The target is a VapC toxin family PIN domain ribonuclease from unclassified Nitrospirota.

Target sequence: MKNKRILVDTSAWVLSFKSSGHDKIKSFLKEAIDLNQIVITPFIILELLQGCKTEKEFDVLKTRLDSLESFTIEEMSWEEICGFGFSLRRKGLTIPTMDILIAFLAIEKDLTLLHHDHHFRLIAKHSKLNAMDYMS

Starting nanobody, numbered sequentially along its chain: QVQLQESGGGLVQAGGSLRLSCAASGNIDSINSYGWYRQAPGKEREFVAGINDDGGNSADSVKGRFTISRDNAKNTVYLQMNSLKPEDTAVYYCAALDLRSLESYWGQGTQVTVSS

The predicted pose of the binder on its target:
Amino acid sequence: MKNKRILVDTSAWVLSFKSSGHDKIKSFLKEAIDLNQIVITPFIILELLQGCKTEKEFDVLKTRLDSLESFTIEEMSWEEICGFGFSLRRKGLTIPTMDILIAFLAIEKDLTLLHHDHHFRLIAKHSKLNAMDYMS
Amino acid sequence: QVQLQESGGGLVQAGGSLRLSCAASGNIDSINSYGWYRQAPGKEREFVAGINDDGGNSADSVKGRFTISRDNAKNTVYLQMNSLKPEDTAVYYCAALDLRSLESYWGQGTQVTVSS
């Protein structure tokens, strides 16, 4: 349990892409990728690639993200995901559906979620999600 | 604080072997992955080999020649370097990664020189 690999949410990736600042996450991700500690999911790849401004930027980023080990949601999990989202709503949380998917995947695969999005802090308070806010 | 001390570097003829050691001390209970990096003059630091709970791996440039291993009782990580080539000449650095604090720690480096 203590040696969990890290799923990096879009919100943390975006910080690492900024032209200035955030040197800690930039160096951390570089080294963690070298040591095979970073995983990704098609949902996060989609969000990141959607934000590219040029075809060249898209191609370079896609090649880099495609090199990471990727986890996706298994078909049989969708009923459980719906239950997960419903239960969070019953606890008074309004969570974007993409964040529900990402949190569920992190729980199911026993990953630590590295993020900078308050929704994941809320989810972690009411679930088994192991989340780390980069800026906290 | 985590401290890393490399040793085992030196001068060796091409085709020879060396074994580098990296002794870890300090607050190492949360450290579960280590890497070897190298930097040749005028070049950027590059990844050589890493080890985590799933085992070890090496960069493509040294695959089949370099093997990383660890001895948890001694808190030491090793890099066995075989079939050394002049292009392997570099300062070799040990790194440790703490995933809970997002910190990386580095040793001072040990020089490896491979003569032709």
């Amino acid at each position: 349990m203590k040696n969990k690999r890290i799923l990096v949410d879009t919100s943390a990736w975006v910080l690492s892409f900024k032209s200035s600042g955030h040197d800690k996450i930039k160096s951390f991700l570089k080294e963690a990728i070298d040591l095979n500690q970073i995983v990704i999911t098609p949902f996060i790849i989609l969000e990141l690639l959607q934000g590219c401004k040029t075809e060249k930027e898209f191609d370079v980023l896609k090649t880099r993200l495609d090199s990471l080990e990727s986890f996706t949601i298994e078909e049989m999990s969708w009923e459980e995901i719906c239950g997960f989202g419903f239960s969070l709503r019953r606890k008074g949380l309004t969570i974007p559906t993409m964040d529900i998917l990402i949190a569920f995947l992190a729980i199911e695969k026993d990953l630590t979620l590295l993020h900078h999005d308050h929704h994941f802090r809320l989810i972690a308070k009411h679930s088994k999600l192991n989340a780390m806010d980069y800026m906290s | 604080q985590v401290q890393l001390q490399e040793s085992g570097g030196g001068l060796v003829q091409a085709g020879g072997s060396l074994r580098l050691s990296c002794a870890a001390s300090g607050n190492i209970d949360s450290i579960n992955s280590y890497g070897w990096y190298r930097q040749a003059p005028g070049k950027e630091r590059e990844f050589v080999a890493g080890i985590n709970d799933d085992g070890g791996n090496s960069a493509d440039s040294v695959k089949g020649r370099f093997t990383i291993s660890r001895d948890n009782a001694k808190n030491t990580v090793y890099l066995q370097m075989n079939s050394l080539k002049p292009e392997d000449t570099a300062v070799y650095y040990c790194a440790a990664l703490d995933l809970r604090s997002l910190e990386s720690y580095w040793g001072q480096g040990t020089q490896v020189t491979v003569s032709s």

All structures and binding effects described here are computed, not measured.

The first mutant combines G35N in the nanobody's CDR1 with I51R in CDR2, replacing two residues that only graze target L35. It is predicted to bind far more weakly than the starting design. No reliable pose emerges. Either larger side chain may crowd its surroundings, but the pair cannot be separated.

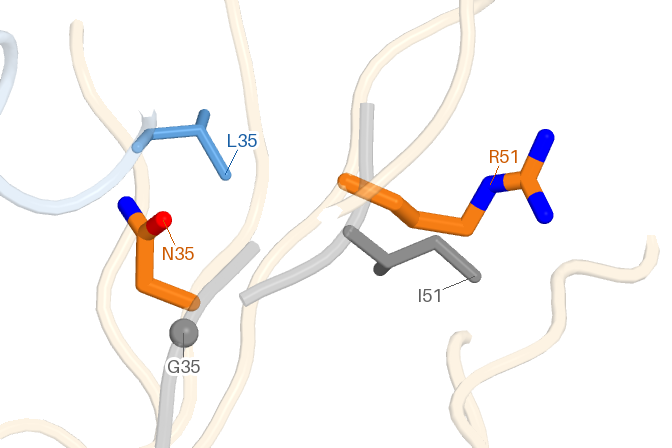
G35N and I51R near target L35, with old side chains in gray, new ones in orange and target residues in blue. Only one of the repeated predictions is pictured each time, with dashes for its possible hydrogen bonds; only those that persist from model to model count as bonds in the text.

D53S in CDR2 and S104D in CDR3 replace hydrogen-bond partners of target N3 and E31, respectively. The mutant is expected to be a much weaker binder, and its placement is uncertain. Aspartate beside target E31 would bring like charges together, although the shorter side chain at 53 could also contribute.

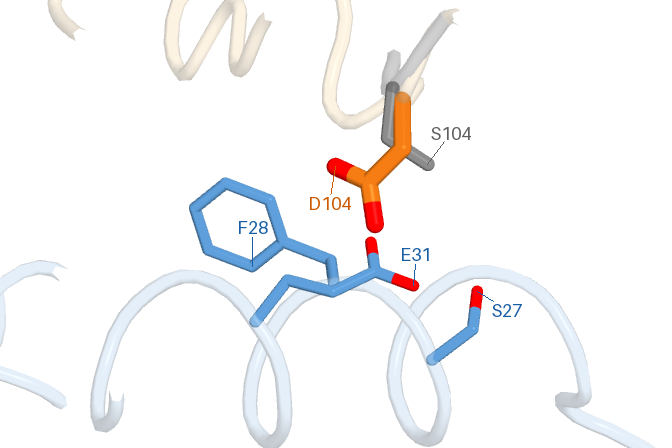
S104D, overlaid on the starting design's pose, with target S27, F28 and E31.

The next mutant carries N32S, N57S, D98N and R100H. Nanobody N32 hydrogen-bonds to target N3, while the other three merely brush the target: N57 at D34 and N36, D98 at F28, and R100 at M132. Predicted binding is essentially unchanged. S32 still rests against target N3 without the hydrogen bond, and nanobody E103 loses its salt bridge to target K24, suggesting that neither bond is essential. The starting design is retained.

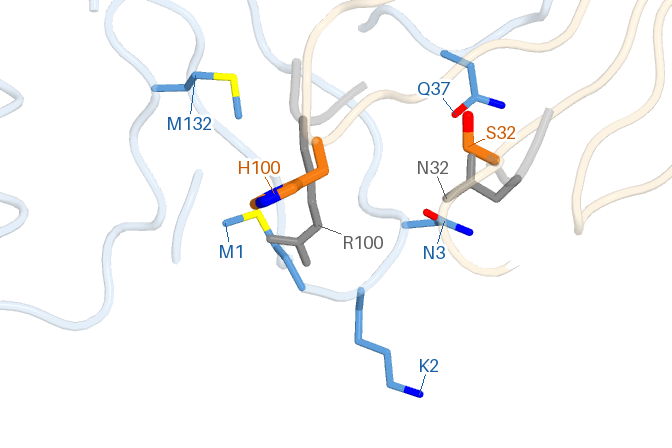
N32S and R100H with target M1, K2, N3, Q37 and M132.

L102I alters a CDR3 leucine that lies against target F28, L114, M132 and Y134. This is expected to hurt binding. Isoleucine keeps the first three contacts but loses Y134, perhaps because its earlier branch point fits this hydrophobic patch less well in this pose.

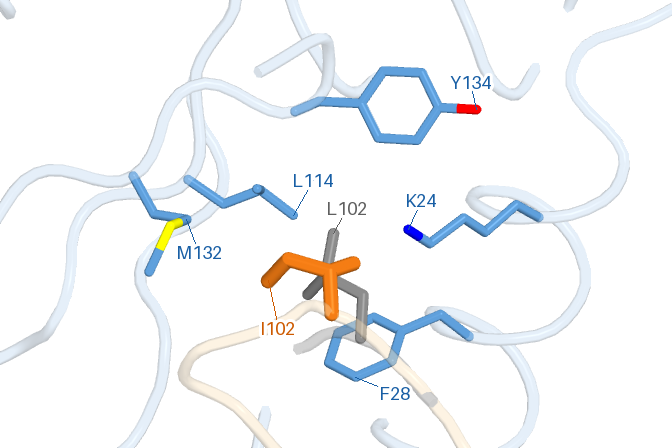
L102I with target K24, F28, L114, M132 and Y134.

R100W replaces the CDR3 arginine that skims target M132. The nanobody is predicted to bind much more weakly, with no dependable pose. So slight an original contact does not explain the loss; the rigid, bulky ring may be hard to accommodate in the loop.

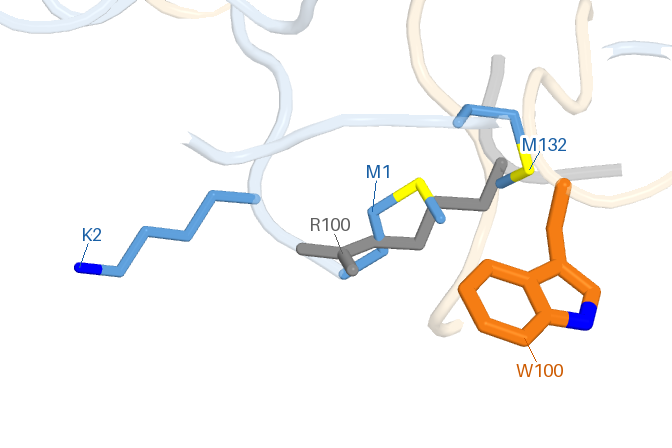
R100W with target M1, K2 and M132.

S33D and G35T change two CDR1 residues at target L35, which the serine presses against and the glycine scarcely reaches. A far weaker binder is expected, and the complex cannot be modelled with confidence. A charge beside leucine could be costly. Both mutants that replace G35 also fare badly, hinting at limited room there, though neither changes it alone.

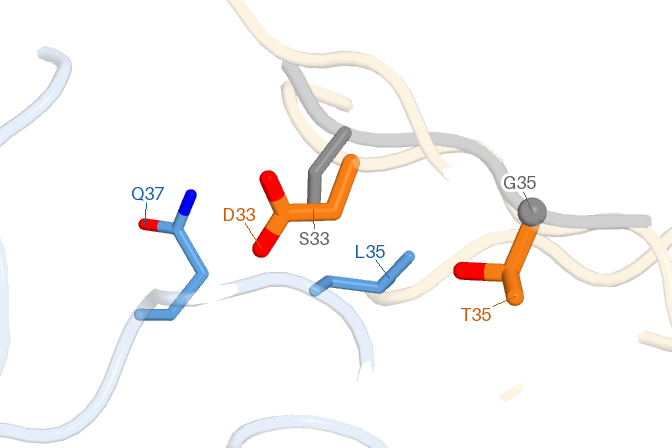
S33D and G35T, overlaid on the starting design's pose, with target L35 and Q37.

L97A shortens a CDR3 side chain that sits against target F28, A32 and L35. The mutation is expected to hurt binding severely. No convincing pose remains, probably because alanine is too small to cover this hydrophobic face of the target helix.

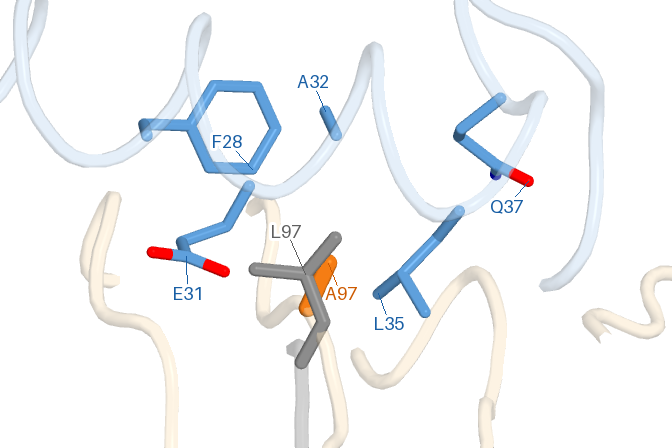
L97A with target F28, E31, A32, L35 and Q37.

N32V replaces the CDR1 asparagine that touches and hydrogen-bonds to target N3. This mutant is predicted to bind more tightly and becomes the best design so far. Valine packs against both N3 and Q37 of the target. In CDR2, N52 gains hydrogen bonds to target Q37 and the N36 backbone, and D54 forms a salt bridge with target R5. In CDR3, L99 loses contact with target F28, and E103 loses its salt bridge to target K24. A compact nonpolar side chain may seat CDR1 and CDR2 well enough to outweigh these losses.

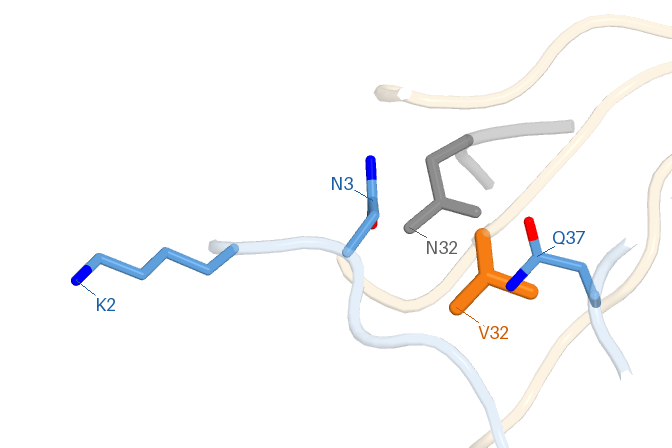
N32V with target K2, N3 and Q37.

On this background, S33A changes a CDR1 residue lying against target L35 and Q37, and E103K reverses a CDR3 charge now only loosely near target K24 and F28. The pair is expected to help binding, and both mutations are carried forward. A33 keeps the serine's contacts, while K103 just grazes target F28. Nanobody F47 and S104 lose packing against target L35 and E31, respectively. The contacts do not explain the gain; alanine may suit the neighboring leucine, or lysine the acidic target E31.

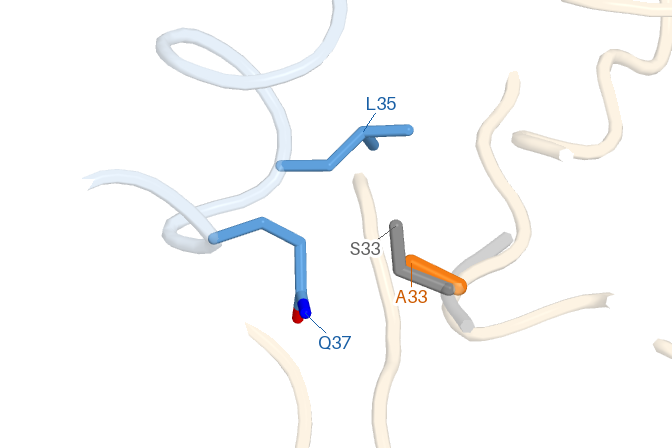
S33A with target L35 and Q37.

R100E reverses the charge of the CDR3 residue bordering target M132. The mutant is predicted to bind about as tightly as the best design so far and is not kept. Glutamate makes the same marginal contact, and nanobody F47 regains target L35. Charge seems to matter little at position 100.

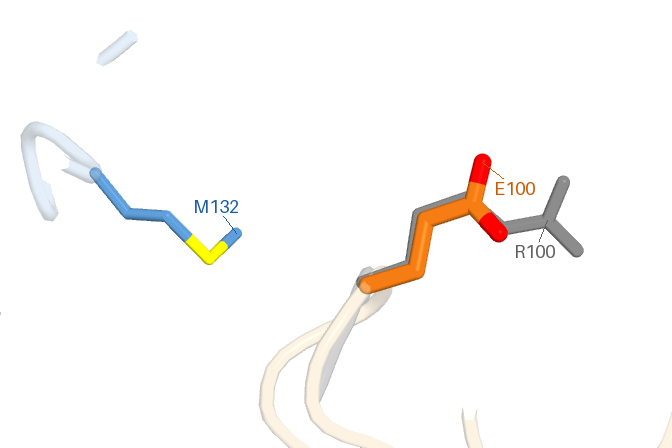
R100E with target M132.

The next mutant combines D53I and S58P in CDR2 with R100E and L102I in CDR3. D53 packs against target N3 and hydrogen-bonds to its backbone, while S58 has no lasting contact. R100 skims target M132, and L102 meets target F28, L114, M132 and Y134. The result is expected to be a stronger binder and becomes the best design so far.

I53 stays against target N3 without the hydrogen bond, P58 makes no lasting contact, and E100 lightly touches target K2 and M132. I102 exchanges target Y134 for K24. The target's N-terminus gains contacts: nanobody I31 forms a backbone-to-backbone hydrogen bond with K2, V32 packs against K2, and Y34 meets M1. Since R100E alone is neutral and L102I alone is unfavorable in earlier backgrounds, the CDR2 mutations are plausible sources of the gain, but neither is tested separately.

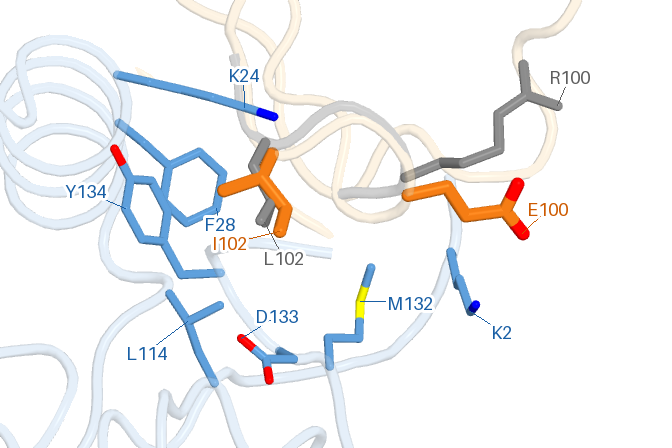
L102I and R100E with target K2, K24, F28, L114, M132, D133 and Y134.

D98T and E100D alter CDR3 residues with only glancing contacts, D98 with target F28 and E100 with target K2 and M132. This mutant is predicted to bind more weakly than the best design so far. Neither new residue holds a contact. Nanobody I102 gains target Y134, but L97 loses target L35, L99 loses target T112, and the S101 backbone loses its hydrogen bond to target K24. The mutations may act indirectly, by shifting the loop that presents these residues.

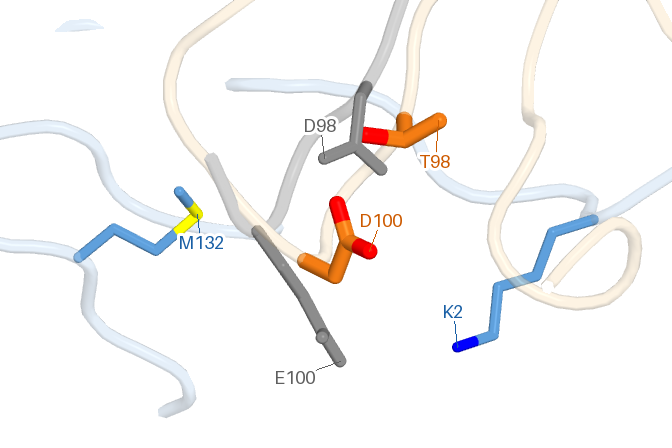
E100D and D98T with target K2 and M132.

S30D, I53Q, D98N and S104N together span all three CDRs. Beforehand, S30 and D98 brush target K2 and F28, respectively, I53 rests on target N3, and S104 hydrogen-bonds to target E31. The combination is expected to hurt binding and is set aside. D30 forms a salt bridge with target K2, Q53 packs against target M1 and N3, and N104 keeps the bond to target E31 while adding packing. However, N98 has no stable contact, and the bond from nanobody S101 to target K24 disappears. The added polar contacts may not repay the cost of shedding water, though no single mutation can be blamed.

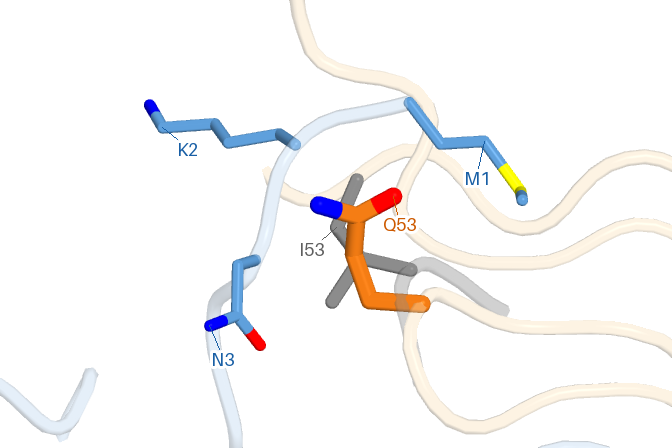
I53Q with target M1, K2 and N3.

Another mutant pairs S30K and I31V in CDR1 with G50V and N52I in CDR2. S30 grazes target K2, and I31 bonds to it through the backbone. G50 grazes target L35, whose backbone hydrogen-bonds to N52. This mutant is predicted to bind far more weakly than the best design so far. V50 packs against target L35, I52 against target N3, and I102 against target Y134, but K30 and V31 make no steady contact. Nanobody V32 also loses target K2, and Y34 and R70 lose target M1. Likely causes include release of the target's N-terminus, possibly through repulsion between K30 and target K2, and isoleucine's inability to replace the N52 hydrogen bond.

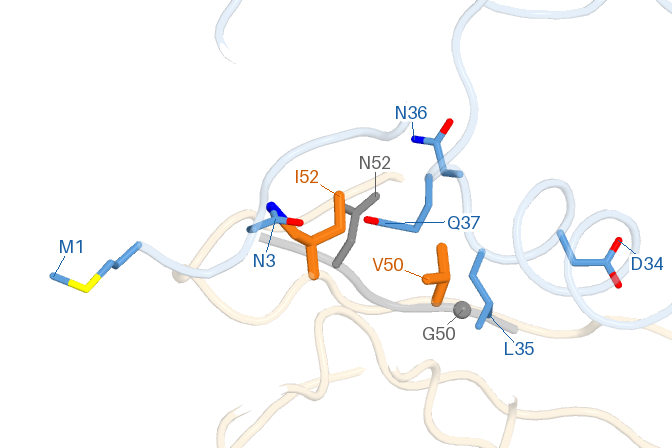
N52I and G50V with target M1, N3, D34, L35, N36 and Q37.

D29L changes a CDR1 residue at the fringe of target K2, and L97M changes the CDR3 leucine now lying against target F28, E31, A32, L35 and Q37. The pair is expected neither to help nor to hurt, and is not adopted. L29 remains peripheral, and M97 keeps all the leucine's contacts, suggesting that another sizable hydrophobic residue can fill this site. Nanobody L99 loses target T112 and S101 loses its bond to target K24, so losing those contacts need not weaken predicted binding.

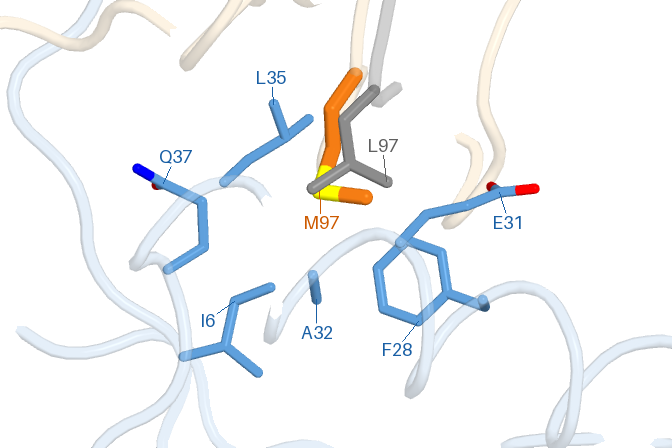
L97M with target I6, F28, E31, A32, L35 and Q37.

The best design overall carries N32V, S33A, D53I, S58P, R100E, L102I and E103K. It has a confidently modelled interface and is predicted to bind far more tightly than the starting nanobody.

Final sequence: QVQLQESGGGLVQAGGSLRLSCAASGNIDSIVAYGWYRQAPGKEREFVAGINIDGGNPADSVKGRFTISRDNAKNTVYLQMNSLKPEDTAVYYCAALDLESIKSYWGQGTQVTVSS

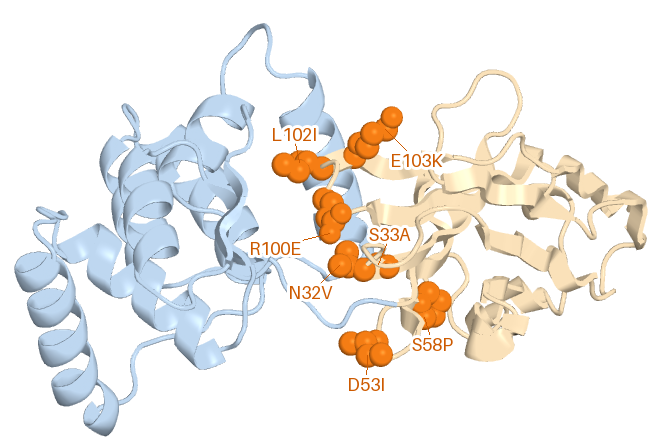
The whole final complex, with the target in pale blue, the nanobody in pale orange and side chains that differ from the start as orange spheres.

The predictions favor a binder that covers the target's hydrophobic surface with CDR3. Position 97 needs a substantial nonpolar side chain, leucine or methionine, against target F28, A32 and L35. L99 covers target K4, I6, T112 and M132, while position 102 meets target F28, L114 and M132, with leucine preferred in the one direct comparison. Valine is favored at 32, and the best design also places nonpolar A33 against target L35 and Q37 and I53 against target N3. Its hydrogen bonds link nanobody I31 to the target K2 backbone, N52 to the target L35 backbone, Y37 to target D34, and S104 to target E31.

The clearest choices to avoid are alanine at 97 and tryptophan at 100, where either charge is otherwise tolerated. Evidence from combined mutations also argues, less firmly, against enlarging G35 or G50, replacing N52 with a hydrophobic residue, or placing aspartate at 33 or 104.